The target is a Phage-Barnase-EndoU-ColicinE5/D-RelE like nuclease 3 domain-containing protein from Helicobacter ailurogastricus.

Target sequence: MVDYLLQFEGGSKKIAIELLEESKAQEWGFKHPTDVRRTIDKSEIIHVLERHGENGTITQARQQPPVTKADIAQYPQYSDEADIKVLGRNDAGEVVISGKQINGHYVVVEQIRKGQNELAFKTMYFERGDLRKNPIFDSAVQEHPKHPSYELGLGRKSDTKMELDSTTTPPISRLKHARDQTSR

Starting minibinder sequence: QKLYYEATEDAMDRMIKRLIAATGGNKELAYKALGRADRRALKEVGNPALVEKFLAALEEDFREVLREVRRR

Modelled complex:
Amino acid sequence: MVDYLLQFEGGSKKIAIELLEESKAQEWGFKHPTDVRRTIDKSEIIHVLERHGENGTITQARQQPPVTKADIAQYPQYSDEADIKVLGRNDAGEVVISGKQINGHYVVVEQIRKGQNELAFKTMYFERGDLRKNPIFDSAVQEHPKHPSYELGLGRKSDTKMELDSTTTPPISRLKHARDQTSR
Amino acid sequence: QKLYYEATEDAMDRMIKRLIAATGGNKELAYKALGRADRRALKEVGNPALVEKFLAALEEDFREVLREVRRR
């Protein structure tokens, strides 16, 4: 789908790639949870590659593992297999921030667009080190109210206590093997 | 209004252009200098989720590394 989108002229081209599972759509508070589309726009693909791709600004300044077109094409799987998910907020509304510990970690960000009944790809990147120390998860100040582990405080690190014990975290993630382990 | 990553990446995109110009096109030196400013700001603020404080520190440290690059 990534190469298909990149071949179009102009700065924007959006497609719906799948229906979001109803239970997830209900979790994120969509008005019409049986018809939520997962979407991706060419503009976001270009943006991610320019910042987090092989020669991306952030890739080079922070020495991150680069994001590839193949990684972007699989972003729904990365998001769905995440170890932690939190809600954040920007000018456009709420975002779903997903991350998983591998050798390093990854982050996927998706924009909730209630008016369009869409969950739209926004960005993804790889990072070295501990997932729970990534500041993106500290800026998520509100959890979805229907979660059993609802928390009123800041600091995702302490609240995910029950999600990342040895029984809920894969012992050795396949994503760890699928991702190059040359960086920490 | 903005998430930590949105604000910081926007700022770093603007900063790298100025550093590349200051190094006479030496991208390796420019990215190393930007990386230094980013790490200094992280140490100074401690919690980069304090976005306004982090951006202020990043801007100050960026100006410092820009001066360091221009001395040579």

All structures and mutation effects here are computed predictions, not measurements.

## Mutant 1

With the starting binder as the template, what does L3K+Y4R+P48M do?

Prediction: Binding is much weaker, and the binder cannot be placed reliably. In the template, loop residues L3 and P48 rest on target R89/V95 and P135 respectively, while Y4, in helix 1, touches target P135 and hydrogen-bonds to R62. Positive charges near those arginines may be unfavorable.

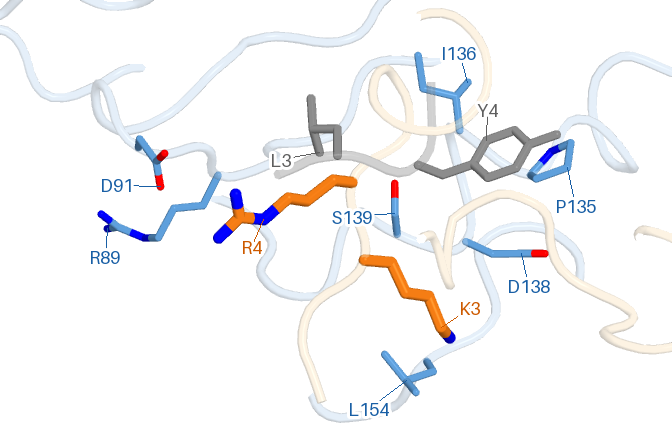
Y4R and L3K overlaid on the template's pose near target R89 and P135, with old side chains gray, new ones orange and target residues blue. The close-ups each come from a single predicted structure, whose polar contacts are dashed; the discussion ignores those that don't recur across predictions.

## Mutant 2

How does I16L+D38E+A49G compare with the template?

Prediction: It binds more weakly. L16 (helix 1) still touches target T57, and E38 (helix 2) keeps the salt bridge to target R62. Loop residue G49, lacking alanine's methyl group, only grazes target D138, and binder Y4 loses its hydrogen bond to R62. Either loss could contribute.

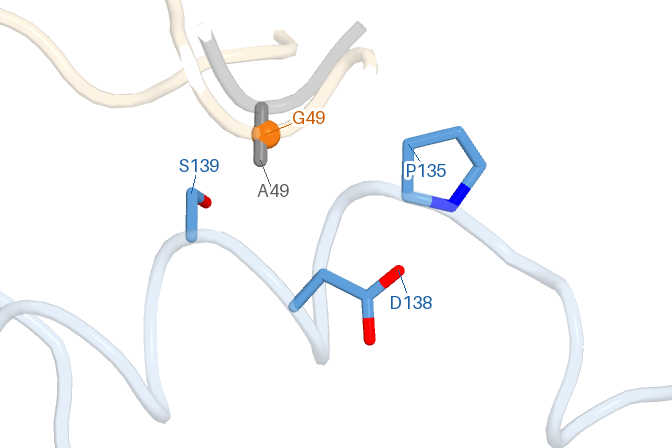
A49G with target P135, D138 and S139.

## Mutant 3

What follows from Q1T+E6L, at the N-terminus and in helix 1?

Prediction: Much weaker binding, with no dependable pose. The template's Q1 makes a backbone hydrogen bond with target D91, which threonine could in principle keep. Leucine, however, can reproduce neither E6's hydrogen bond to target N90 nor its salt bridge to K122.

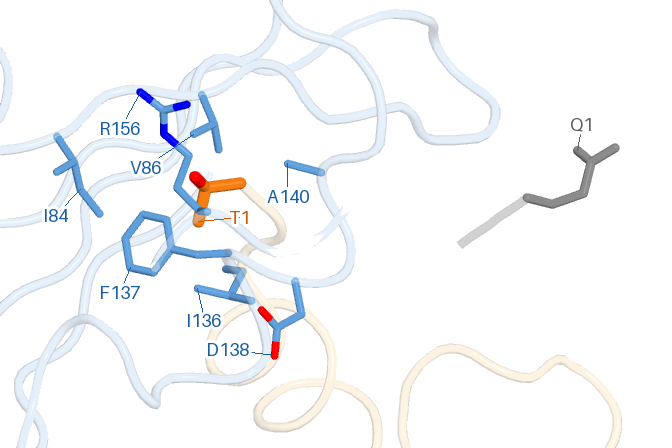
Q1T overlaid on the template's pose, with target residues including I84, V86 and F137.

## Mutant 4

What is the effect of E6N+D10E, both in helix 1?

Prediction: Binding becomes far weaker, and the binder's position is uncertain. Asparagine is shorter than E6 and lacks the charge that pairs with target K122. E10 keeps the charge D10 offers target R51, but its extra length may alter the geometry.

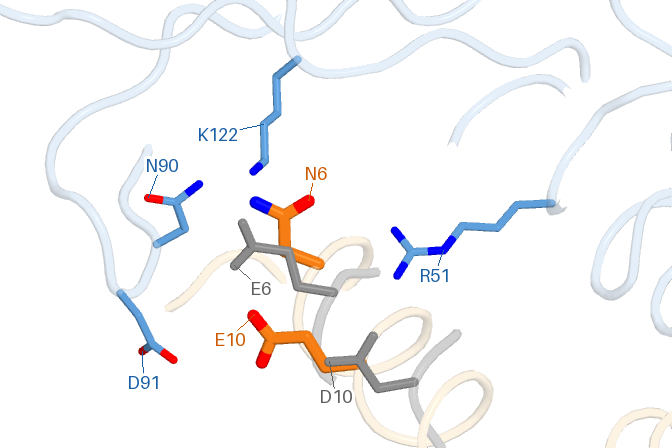
E6N and D10E with target R51, N90, D91 and K122.

## Mutant 5

How does the binder respond to L3M+Y5F+Y31W?

Prediction: It binds far more weakly, with no trustworthy arrangement. In the template, L3 touches target R89 and V95, Y5 (helix 1) lies against target V109, T123 and I136, and Y31 (helix 2) covers target T57, Q60 and A61. These conservative mutations alter shape or remove a hydroxyl, suggesting that at least one site needs a close fit.

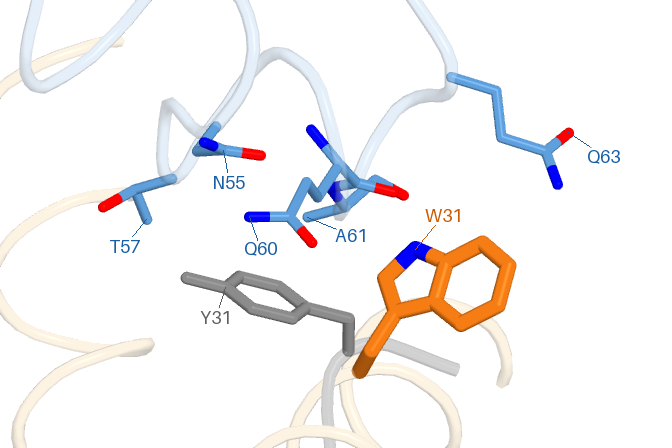
Y31W overlaid on the template's pose near target T57, Q60 and A61.

## Mutant 6

What happens with L34P+A49F?

Prediction: Binding is much weaker. P34 largely gives up leucine's contact with target A61, and proline may distort helix 2. F49 finds no lasting partner, whereas alanine touched target D138. The binder shifts: Y4 gains target V141 but loses R62, and P48 leaves target P135.

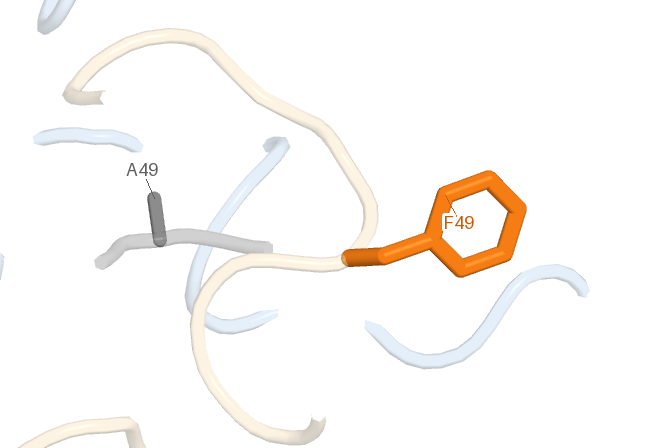
A49F, with the old binder overlaid on the new pose.

## Mutant 7

How does D13E+I16A+A49S fare?

Prediction: Binding is stronger, and this mutant becomes the template. In helix 1, E13 preserves aspartate's salt bridge to target R51 and hydrogen bond to T57, while the smaller A16 hardly reaches T57. S49 trades contact with target D138 for a hydrogen bond to the backbone of P135. That bond may help, though no mutation is tested alone.

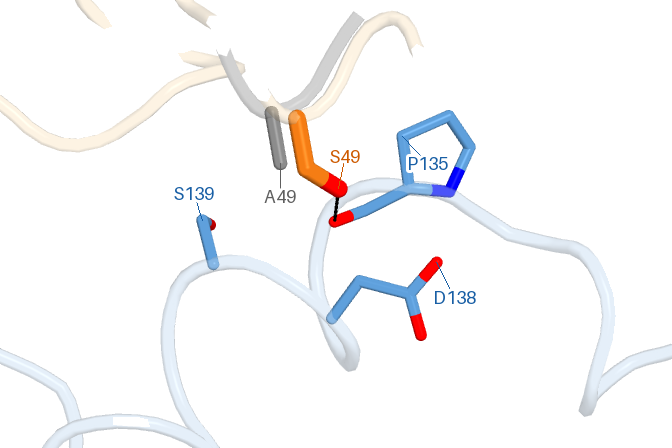
A49S with target P135, D138 and S139.

## Mutant 8

What does E6S+P48F+S49E do to this template?

Prediction: It makes binding far weaker. The short, neutral S6 loses glutamate's bonds to target N90 and K122. F48 still rests on target P135, but E49 gives up the hydrogen bond to that residue and touches Q142 instead. Losing E6's interactions is a plausible cause.

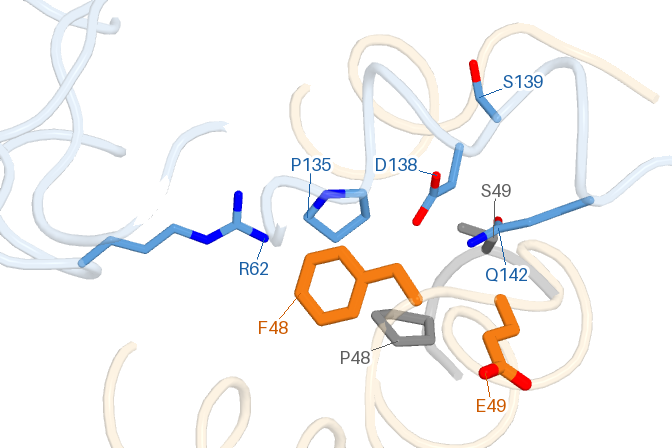
S49E and P48F with target residues including P135, D138 and Q142.

## Mutant 9

What is expected of E6Q+G35Y+N47R?

Prediction: Weaker binding. Q6 matches glutamate's size but lacks its charge, and only brushes target N90 and K122. In helix 2, Y35 adds contact with target A61, R62 and Q63, while loop residue R47, like asparagine, scarcely meets target D138. The added packing apparently cannot make up for the lost polar bonds.

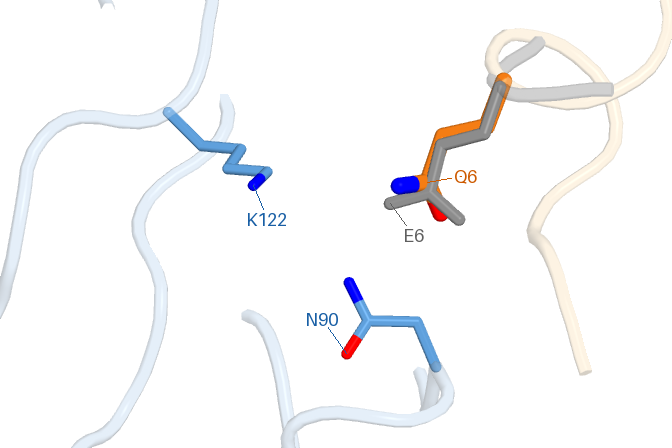
E6Q with target N90 and K122.

## Mutant 10

Where does Q1K+L3M+E9P leave the binder?

Prediction: Binding is far weaker, with no credible placement. The template's Q1 bonds to target D91, and L3 nestles against target G88, R89, V95 and I97. E9 forms a salt bridge with target R51 and a hydrogen bond with H52. Proline can supply neither and may also disrupt helix 1.

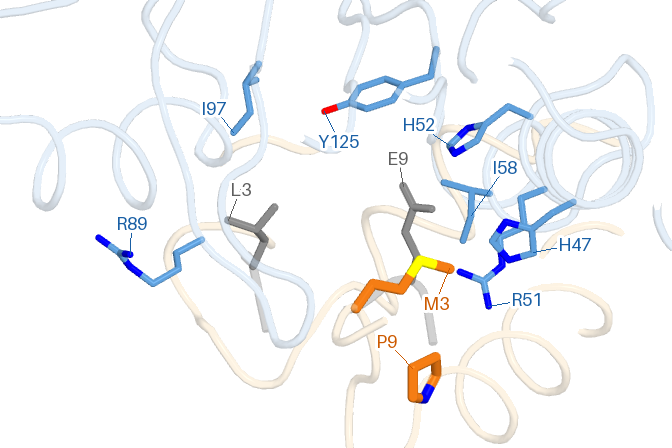
L3M and E9P overlaid on the template's pose, with target residues including R51, H52 and R89.

## Mutant 11

What comes of D10N+D38S, one mutation in each of helices 1 and 2?

Prediction: The mutant binds much more weakly, and its pose is unresolved. D10 and D38 form salt bridges with target R51 and R62 respectively. Both replacements are polar but neutral, suggesting that charge matters at one or both sites.

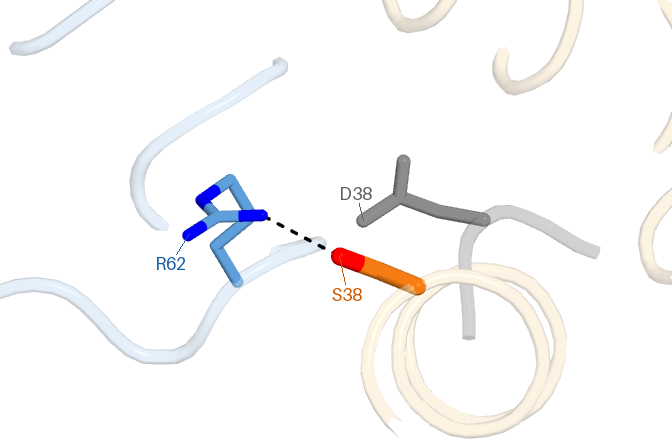
D38S with target R62.

## Mutant 12

How does M12Q+S49K change binding?

Prediction: It becomes much weaker, leaving the binder's placement in doubt. M12, in helix 1, lies against target I58 and R62, a contact that polar glutamine may suit poorly. Lysine also replaces the small hydroxyl-bearing S49, which bonds to the backbone of target P135.

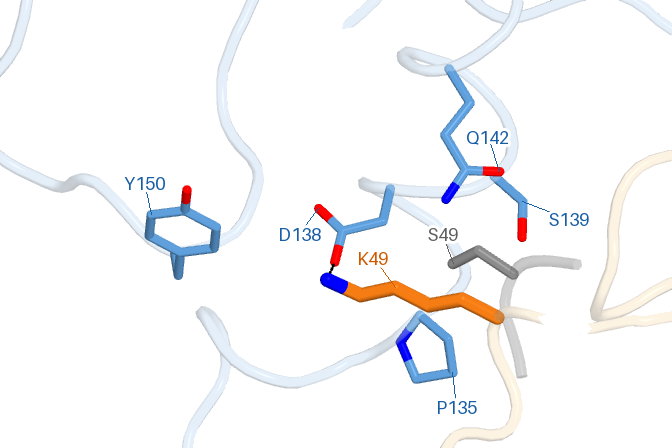
S49K with target residues including P135, D138 and Q142.

## Mutant 13

What about L42K+L50P, in helix 2 and the following loop?

Prediction: Stronger binding makes this mutant the new template. Neither leucine has a lasting target contact, nor does P50, and K42 sits near the like-charged target R62, so their own contacts do not explain the gain. Nearby, binder N47 gains a hydrogen bond to the backbone of target K133, which binder P48 now also touches. Proline may be holding the loop in a useful shape.

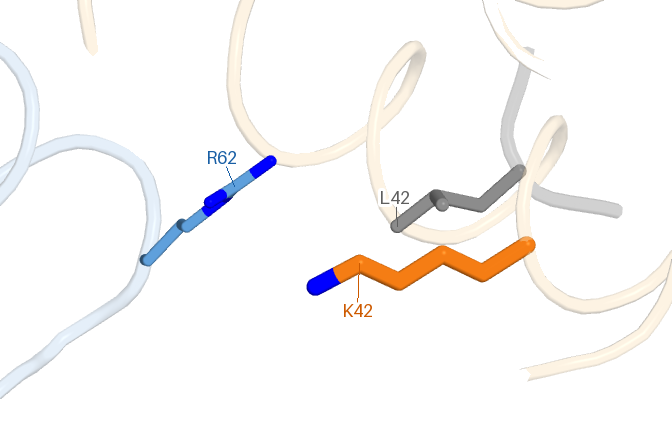
L42K with target R62.

## Mutant 14

What results from G35V+N47W+P48Y?

Prediction: Binding is far weaker. V35 makes fuller contact with target A61 than glycine does. W47 spreads over target K133, N134 and P135 but loses asparagine's hydrogen bond, and Y48 leaves K133 and P135 for target D138 and Q142. The two large rings may spoil the loop's fit despite their new contacts.

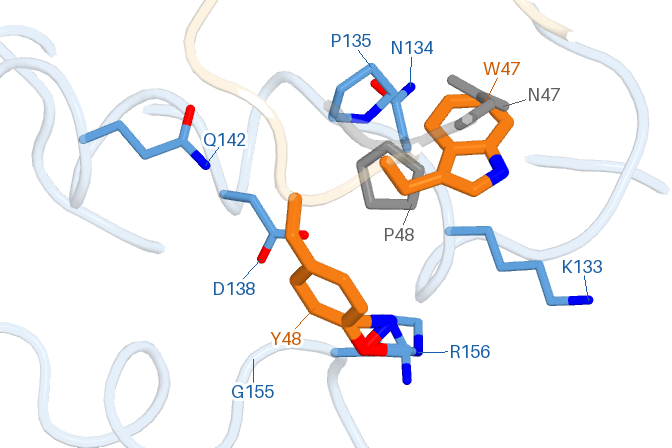
P48Y and N47W near target K133, P135 and Q142, with the old binder overlaid on the new pose.

## Mutant 15

How do the loop mutations K2R+P48K+S49L affect binding?

Prediction: It is essentially unchanged, and the template is kept. R2, like lysine, only skims target R89 and N90. Position 49 has no persistent contact in either this template or the mutant. K48 loses proline's contacts with target K133 and P135, and binder N47 loses its hydrogen bond, so these interactions appear dispensable here.

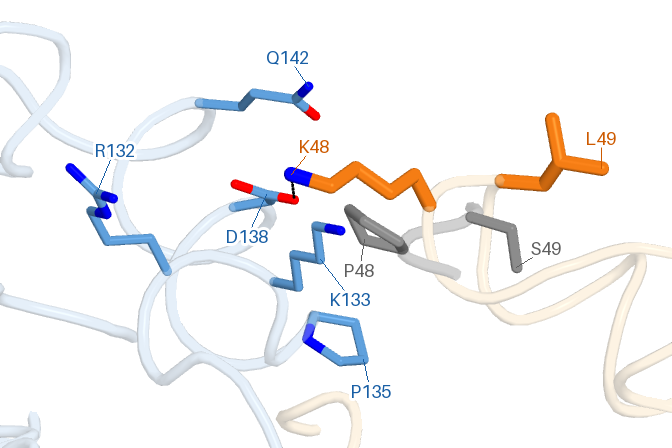
P48K and S49L with target residues including K133, P135 and D138.

## The final design

Mutant 13 is the best overall, carrying D13E+I16A+L42K+A49S+L50P. Its modelled interface is confident, and its predicted binding is much stronger than the starting binder's.

Final sequence: QKLYYEATEDAMERMAKRLIAATGGNKELAYKALGRADRRAKKEVGNPSPVEKFLAALEEDFREVLREVRRR

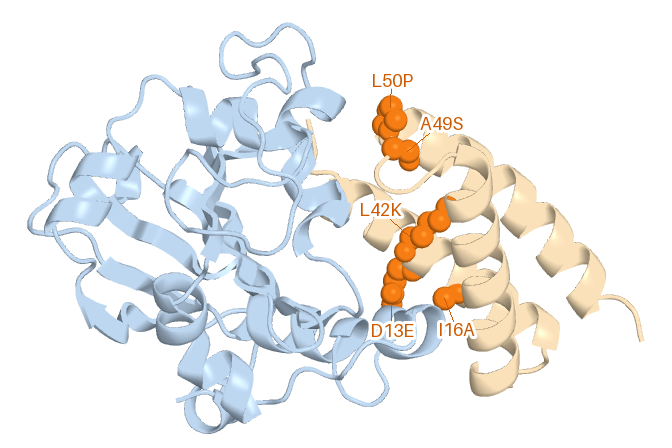
The final complex, with the target pale blue, the binder pale orange and side chains that differ from the start as orange spheres.

## What the target wants

Every mutant combines mutations, so lessons about single positions are inferences. The predictions favor acidic binder side chains facing the target's basic ones: E6 at K122, E9 and D10 at R51, and D38 at R62. E6 has the most support, since every mutant replacing it has weaker predicted binding. Binder E13 adds a hydrogen bond to target T57, and Q1 a backbone bond to target D91.

They also favor keeping the hydrophobic and aromatic contacts: binder L3 on target V95, Y4 on P135, Y5 on V109, T123 and I136, M12 on I58, Y31 on T57 and Q60, and L34 on A61. The binder loop near target K133 and P135 does well with N47, P48, S49 and P50, although it tolerates K48 with L49.

The changes to avoid, according to the predictions, are neutralizing the interface acids, putting proline at helical positions 9 or 34, and placing aromatic rings at positions 47 to 49.